# Editing a minibinder against an RIIa domain-containing protein

The target is an RIIa domain-containing protein from Rhodosorus marinus, and the sequence used here may represent just one domain of it. Its binding site is mostly helical, with hydrophobic side chains set among charged ones. The binder is a helical miniprotein of 91 residues. None of the binders described here has been made or tested; all structures and binding effects are predictions.

Target sequence: MEEASAEEDLISEVEAVLRELTKECLRTQPKDMPGFCRSFLAPGSSGSEPDPVRPGLKQRPDDWLEFSTELEQTLKDLTKACLLEKPRDVRNFCYSYFQRRIGNK

Starting binder: SFLRYLKIEARKALREIYEVVQELASSSESEEEKEDLEELLDLLLDYYFFVLGQYIFIQENGDESEEYIRRFRKKAKKFQKKISKIEKKLQ

The predicted pose of the binder on its target:
């Protein structure tokens, strides 16, 4: 397909944003998933940050299943939205996506 | 390397997801075909994030043992069988 360049650019940008977002969500394991994702994607927010302080075994909530289920669903929904809307600026689109979800509760 | 393989595999899965999303958005398929496409999309998304998660894990920890690779390939094969089954129904 001679139009593969535009599709490749979209797919590449989506992959990059999703990879960084997924990595940071796995590191942080936020309780407020949409709030964290919006904050991470906010303009001027980027680059590597030190790992958050992990809870000790005795202090760690046993919420892995709940966290991983929410993360998976969030990322699936975001991915579908990105590939349907084909935004020029995927990072900004994702930021707006989470901002709308927080505004709607 | 296995890390490079995972990166390439994730990219291929995301391209397939893109194609299914376009088909769902622009197609006036039957309800049965739409249901199959939705199931395919969910499986491809499951597979993509499985591969991406493994890529991130290995990148952060450097574990490329033969046992780990074999376990990955076994689970990946199960995904591919399910995906192939639905793709054949749609053809």
């Amino acid at each position: 397909m001679e139009e593969a360049s535009a599709e490749e650019d979209l797919i590449s940008e989506v992959e990059a944003v999703l990879r960084e977002l997924t990595k940071e969500c796995l590191r942080t394991q936020p309780k407020d998933m949409p709030g964290f994702c919006r904050s991470f994607l906010a303009p001027g927010s980027s680059g590597s940050e030190p790992d958050p302080v992990r809870p000790g075994l005795k202090q760690r909530p046993d919420d892995w299943l709940e966290f991983s289920t929410e993360l998976e669903q969030t990322l699936k929904d975001l991915t579908k939205a990105c590939l349907l809307e084909k935004p020029r600026d995927v990072r900004n689109f994702c930021y707006s996506y989470f901002q709308r979800r927080i505004g709607n509760k | 390397s296995f890390l490079r393989y995972l990166k390439i595999e994730a990219r291929k899965a995301l391209r397939e997801i893109y194609e299914v999303v376009q088909e769902l958005a622009s197609s006036s398929e039957s309800e049965e075909e739409k249901e199959d496409l939705e199931e395919l999309l969910d499986l491809l998304l499951d597979y993509y994030f499985f591969v991406l998660g493994q890529y991130i894990f290995i990148q952060e920890n450097g574990d490329e043992s033969e046992e780990y690779i074999r376990r990955f390939r076994k689970k990946a094969k199960k995904f591919q069988k399910k995906i192939s089954k639905i793709e054949k129904k749609l053809q």

At the start, binder helix 1 lies against target residues that include I11, E15 and L83, while helix 2 runs across L18, T22, L75 and K76. Each variant is built on, and compared with, the best design so far, called the template.

## L to I at position 45, F to W at 49 and L to F at 52

These three helix 2 edits are predicted to destabilize the complex severely. In the template, binder L45 rests on target K76, T79 and K80, F49 on L75 and K76, and L52 on R19 and T22. The variant has no reliable bound structure. Two larger side chains and a newly β-branched one may fit poorly despite remaining hydrophobic, but their effects cannot be separated.

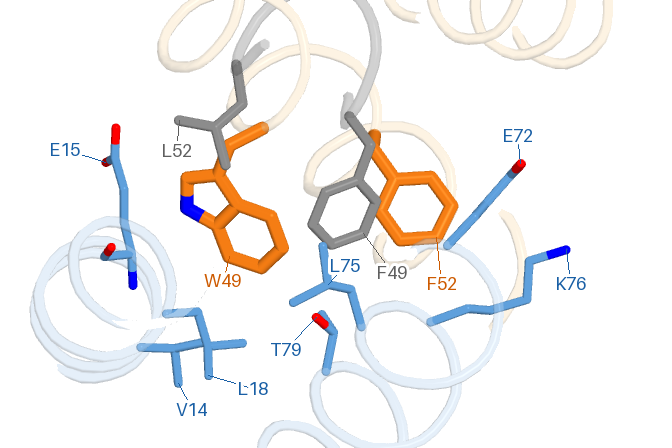
The F to W edit at 49 and L to F edit at 52 near target L18, L75 and K76, with old side chains gray, new ones orange and target residues blue. Each close-up shows one of several predicted models, with close polar atoms joined by dashes; the text counts only contacts that most of the models share.

## G to K at position 53

Computed binding goes up with this helix 2 edit. Glycine makes no lasting contact, whereas lysine lies against target L26 and forms a salt bridge with E72. It probably suits the spot because its hydrocarbon stem can cover a leucine while its charged tip reaches an acid. This variant becomes the template.

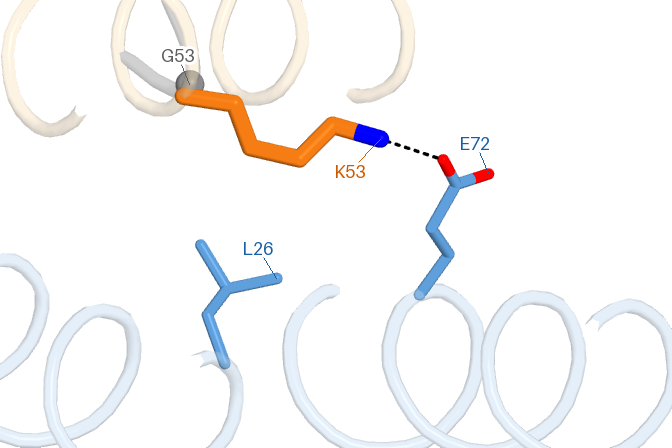
The G to K edit at 53, with target L26 and E72.

## Y to F at position 5, K to E at 7 and A to S at 25

Together, these helix 1 edits are predicted to be neutral. Binder position 5 stays clear of the target, and position 25 only grazes target L84 with either side chain. Binder K7 brushes target E15 and R19, while its replacement forms a salt bridge with R19. Binder Y18 also gains a hydrogen bond to target E7. These added polar contacts bring no net benefit, so the template is retained.

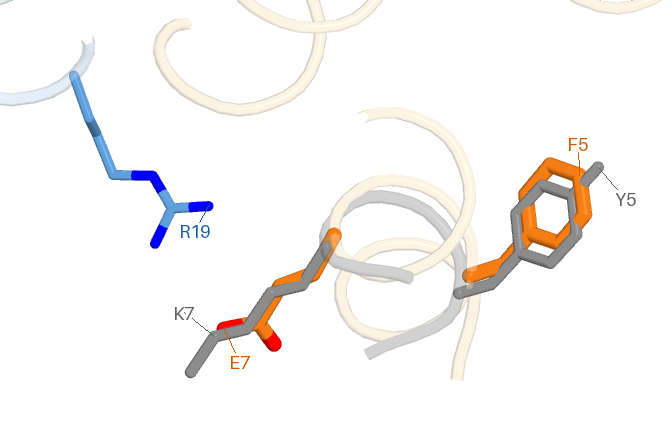
The K to E edit at 7 and Y to F edit at 5, with target R19.

## E to Q at position 38 and Y to F at 48

This helix 2 pair leaves computed binding essentially unchanged. Neither side chain at binder position 38 engages the target, and F48 covers target L18 as tyrosine does. Elsewhere, binder L14 gains contact with target V14, while salt bridges from binder R11 to target E8 and binder D42 to target K76 disappear. Neither edit is kept.

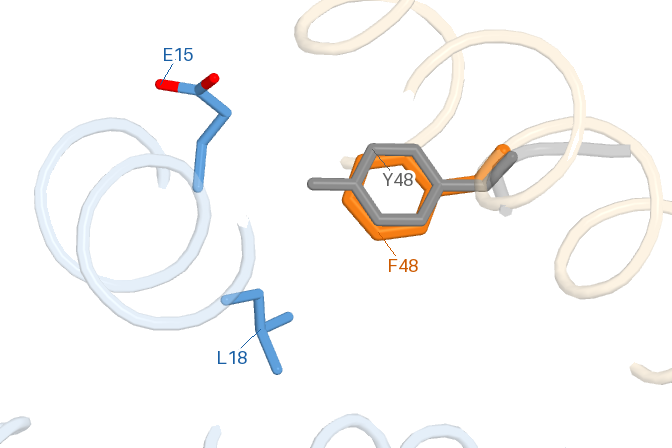
The Y to F edit at 48, with target E15 and L18.

## L to Y at position 41 and Y to N at 48

The result is a predicted loss. Binder Y41 still lies against target K80, as leucine does, but the small, polar N48 gives up the contact with target L18. Binder R11 and L14 also lose their packing against target I11. Uncovering L18 is a plausible cause, although the edit at 41 may contribute. The template stands.

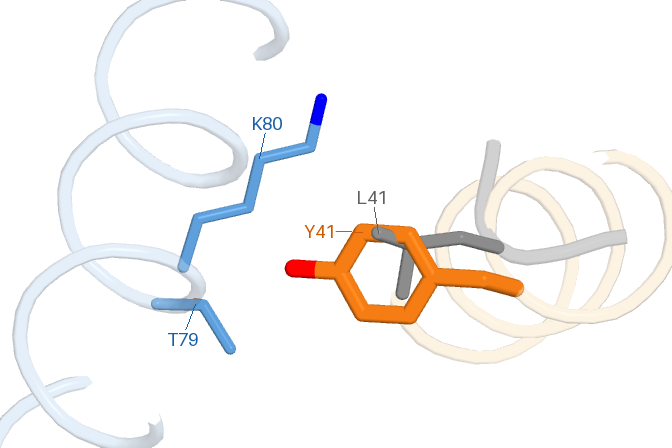
The L to Y edit at 41, with target T79 and K80.

## Y to F at position 48

On its own, this edit is predicted to be neutral. Both rings sit against target L18, and a hydrogen bond between binder R11 and target S12 is lost without evident cost. The contact at 48 appears to need no hydroxyl group. The template keeps its tyrosine.

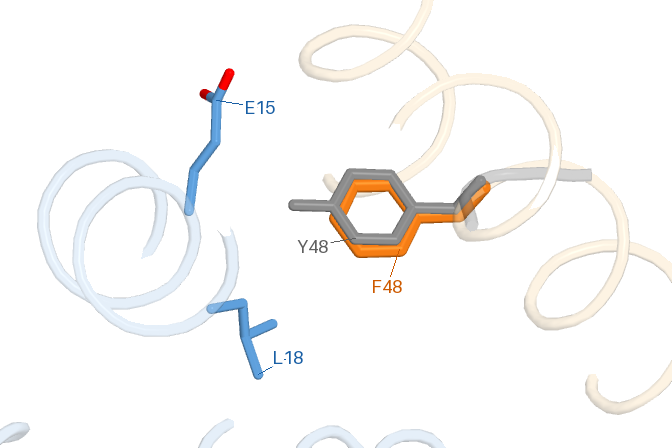
The Y to F edit at 48, beside target E15 and L18.

## L to M at position 3 and Y to F at 48

Computed binding again holds steady. Binder position 3 has no persistent contact as leucine or methionine, and F48 again meets target L18. Packing of binder R11 on target I11 and binder L52 on target T22 drops out with no net penalty. Neither edit is carried forward.

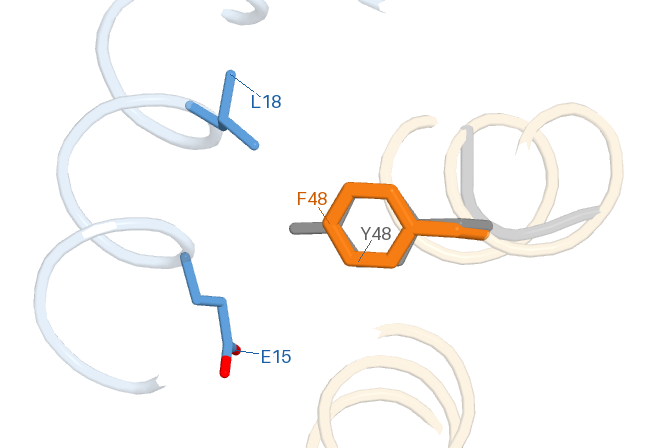
The Y to F edit at 48 in this double variant, with target E15 and L18.

## K to Q at position 53 and Y to R at 55

This pair is predicted to be deleterious. Binder Q53, shorter than lysine and uncharged, loses both the contact with target L26 and the salt bridge to E72. At binder position 55, a tyrosine resting on target R19 gives way to an arginine that pairs with target E15 but brings positive charge close to R19. Either the lost contacts or the repulsion could account for the result, and the template is unchanged.

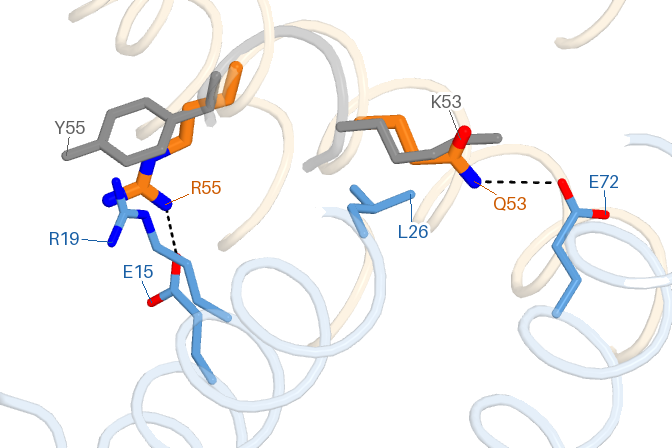
The K to Q edit at 53 and Y to R edit at 55, with target E15, R19, L26 and E72.

## L to A at position 14, L to E at 41 and D to T at 42

Computed binding goes down sharply. In the template, binder L14 contacts target I11 and E15, L41 lies against K80, and D42 pairs with K76. The variant yields no dependable binding arrangement. Removing two leucines and a salt bridge plausibly weakens the hold of both helices, though no single edit can be blamed. All three are discarded.

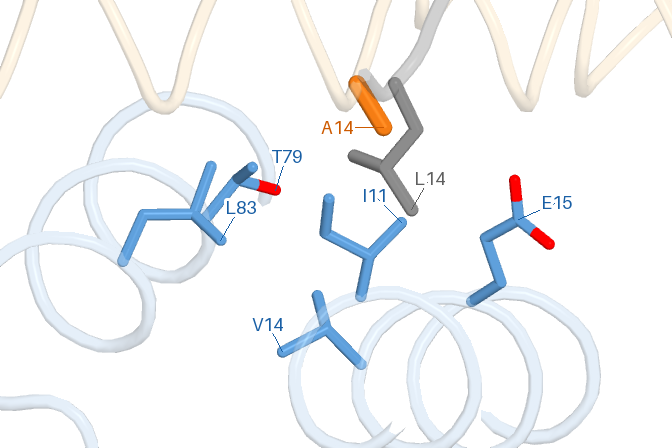
The L to A edit at 14, with target I11, V14, E15, T79 and L83.

## L to M at position 3, Y to F at 5 and E to R at 19

These helix 1 edits give a predicted gain. None of the three binder positions holds a steady contact before or after, and binder R11 loses its hydrogen bond to target S12, so the contacts do not explain the result. Only the edit at 19 has not already appeared in a neutral variant, but it is not isolated here. All three enter the template.

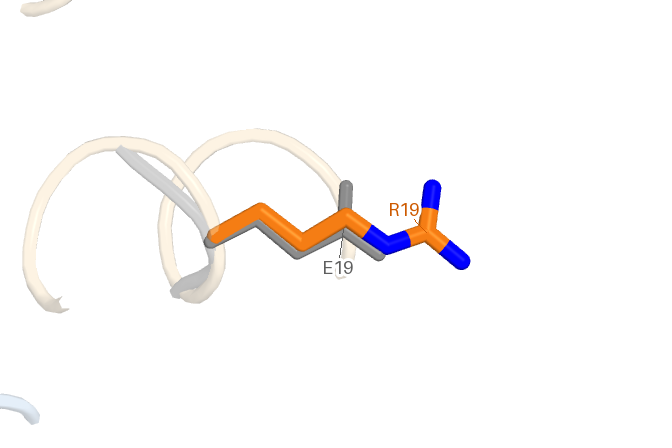
The E to R edit at 19, with no target residue near enough to draw.

## K to E at position 7 and E to Q at 38

This combination is predicted to be beneficial. Binder K7 grazes target E15, its replacement grazes E15 and R19, and binder position 38 remains out of contact. Removing a positive charge near target R19 might help, but the contacts offer no clear explanation. Each edit was earlier part of a neutral variant, which suggests that the surrounding sequence matters. Both are carried forward.

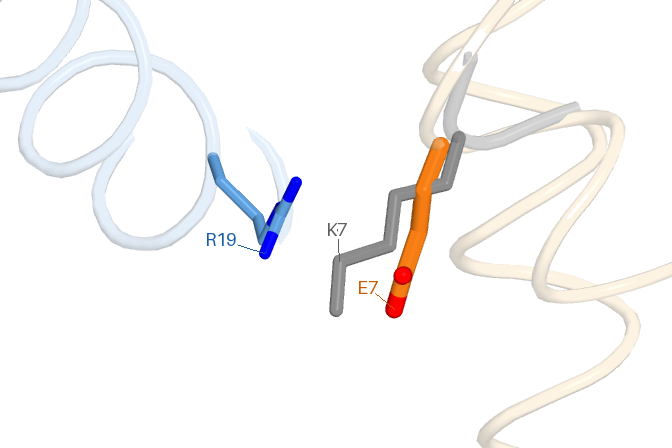
The K to E edit at 7, with target R19.

## N to I at position 61

This edit, in helix 2, is predicted to stabilize the complex. Asparagine has no lasting contact, and isoleucine only brushes L57 in a target loop. However, binder K53 now also packs against target L65 and F67, and binder R11 regains its hydrogen bond to target S12. The benefit may be indirect, with the hydrophobic residue helping this part of the helix settle against the target. The variant becomes the template.

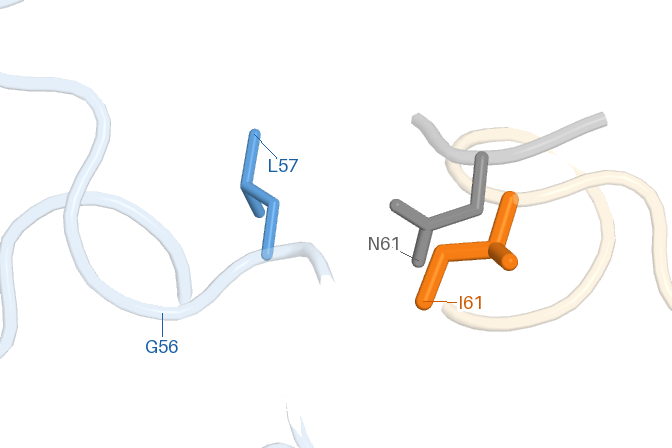
The N to I edit at 61, with target G56 and L57.

## L to I at position 14, R to A at 15 and I to F at 17

A large predicted loss follows these helix 1 edits. In the template, binder L14 and R15 both contact target I11, R15 pairs with E8, and I17 rests on L83. No bound structure can be assigned with confidence to the variant. Deleting a salt bridge while reshaping two hydrophobic contacts may spoil the fit, but the individual costs are unknown. The template is retained.

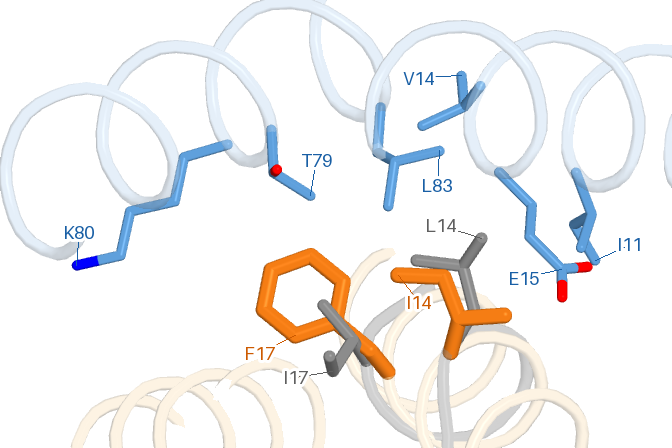
The L to I edit at 14 and I to F edit at 17, with target I11, V14, E15 and L83.

## Y to M at position 18

Computed binding goes down. Binder Y18 spans target E7, L10, I11, L83 and K86, and methionine keeps all of these except L10. Nearby, binder R15 loses its salt bridge to target E8, and binder Q22 trades its hydrogen bond to target K86 for one to the backbone of L84. The broad, rigid ring probably fills this site and positions its neighbors better than a flexible chain. Tyrosine stays.

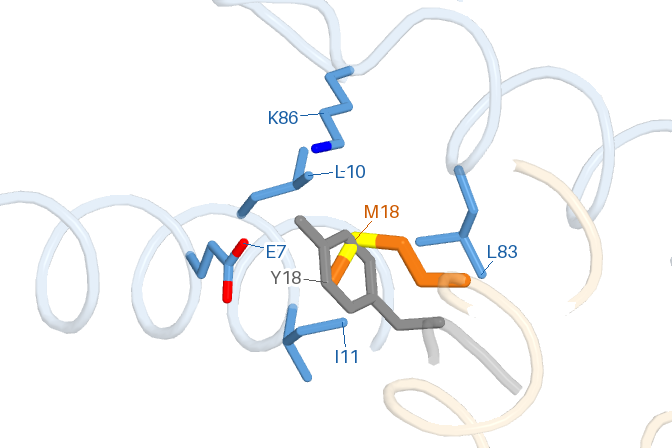
The Y to M edit at 18, with target E7, L10, I11, L83 and K86.

## D to P at position 46, F to D at 49 and K to R at 53

These edits are predicted to be strongly deleterious. Binder P46 loses the salt bridge to target K76, and proline tends to distort helices. Binder D49 replaces a ring resting on target L75 and K76 with a negative charge near E72. Binder R53 keeps contact with target L26 and hydrogen-bonds to S68, but loses E72, L65 and F67. Each edit could contribute, and none is kept.

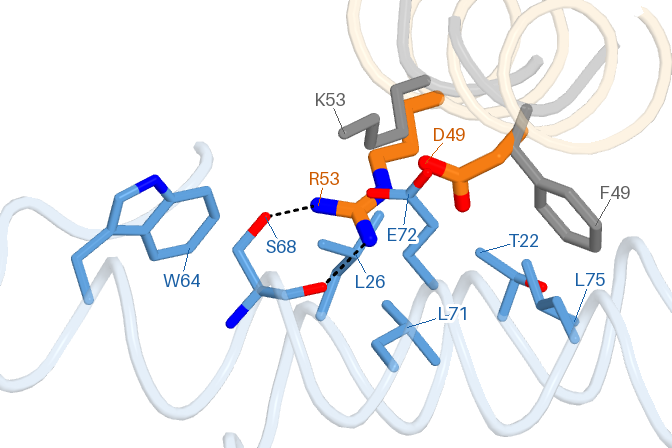
The K to R edit at 53 and F to D edit at 49, with target L26, S68, E72 and L75.

## L to S at position 52

This edit is predicted to destabilize the complex. Binder L52 lies against target R19 and T22, whereas serine holds neither. Neighboring K53 also loses its packing on target L65 and F67. Leucine probably serves by covering the nonpolar portions of two polar residues, which serine is too small to do. The template keeps L52.

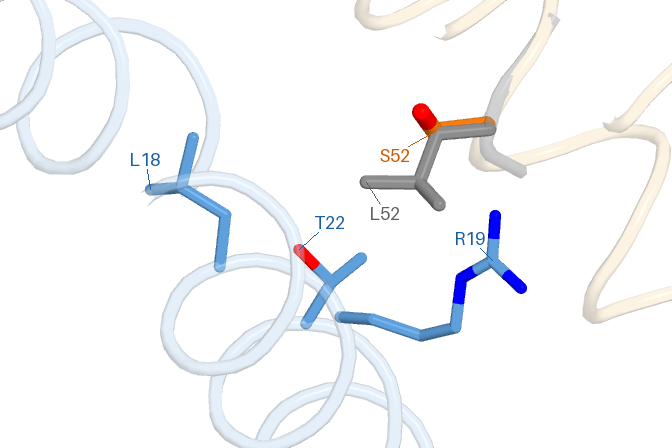
The L to S edit at 52, with target L18, R19 and T22.

## The final design

The best design is the template produced by N to I at position 61. It also carries L to M at 3, Y to F at 5, K to E at 7, E to R at 19, E to Q at 38 and G to K at 53. Its computed binding is far better than that of the starting binder, and its interface is modelled with confidence.

Final binder: SFMRFLEIEARKALREIYRVVQELASSSESEEEKEDLQELLDLLLDYYFFVLKQYIFIQEIGDESEEYIRRFRKKAKKFQKKISKIEKKLQ

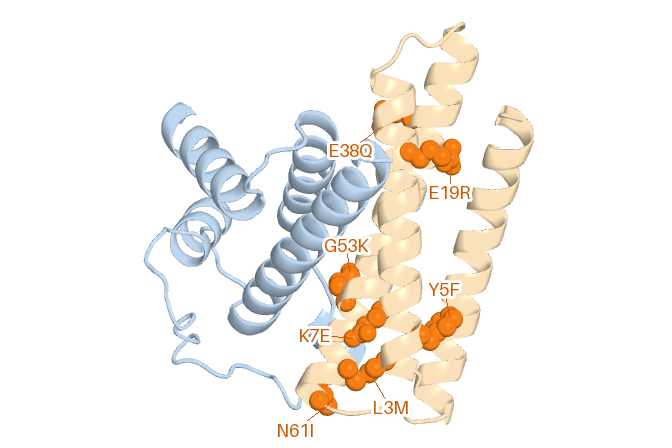
The final complex, with the target pale blue, the binder pale orange and side chains that differ from the start as orange spheres.

## What this target wants from a binder

The predictions favor hydrophobic packing from two helices, supported by complementary charges. On binder helix 1, L14, I17, Y18 and V21 cover the surface around target I11, L83 and L84, with tyrosine preferred to methionine at 18. Binder R11 and R15 supply positive charge opposite target E8 and E15.

On helix 2, binder L41, L45 and F49 cover the stretch from target L75 to K80. Single edits support either tyrosine or phenylalanine at 48, leucine over serine at 52, lysine over glycine at 53 and isoleucine over asparagine at 61. In the final model, binder I56 and F57 extend the packing to target W64, while binder E60 and R71 pair with target R27 and D62.

The predictions argue against shrinking hydrophobic contacts or reshaping several at once. On the weaker evidence of combined edits, they also disfavor proline within helix 2, an acid at 49 beside target E72, and arginine at 55 beside target R19.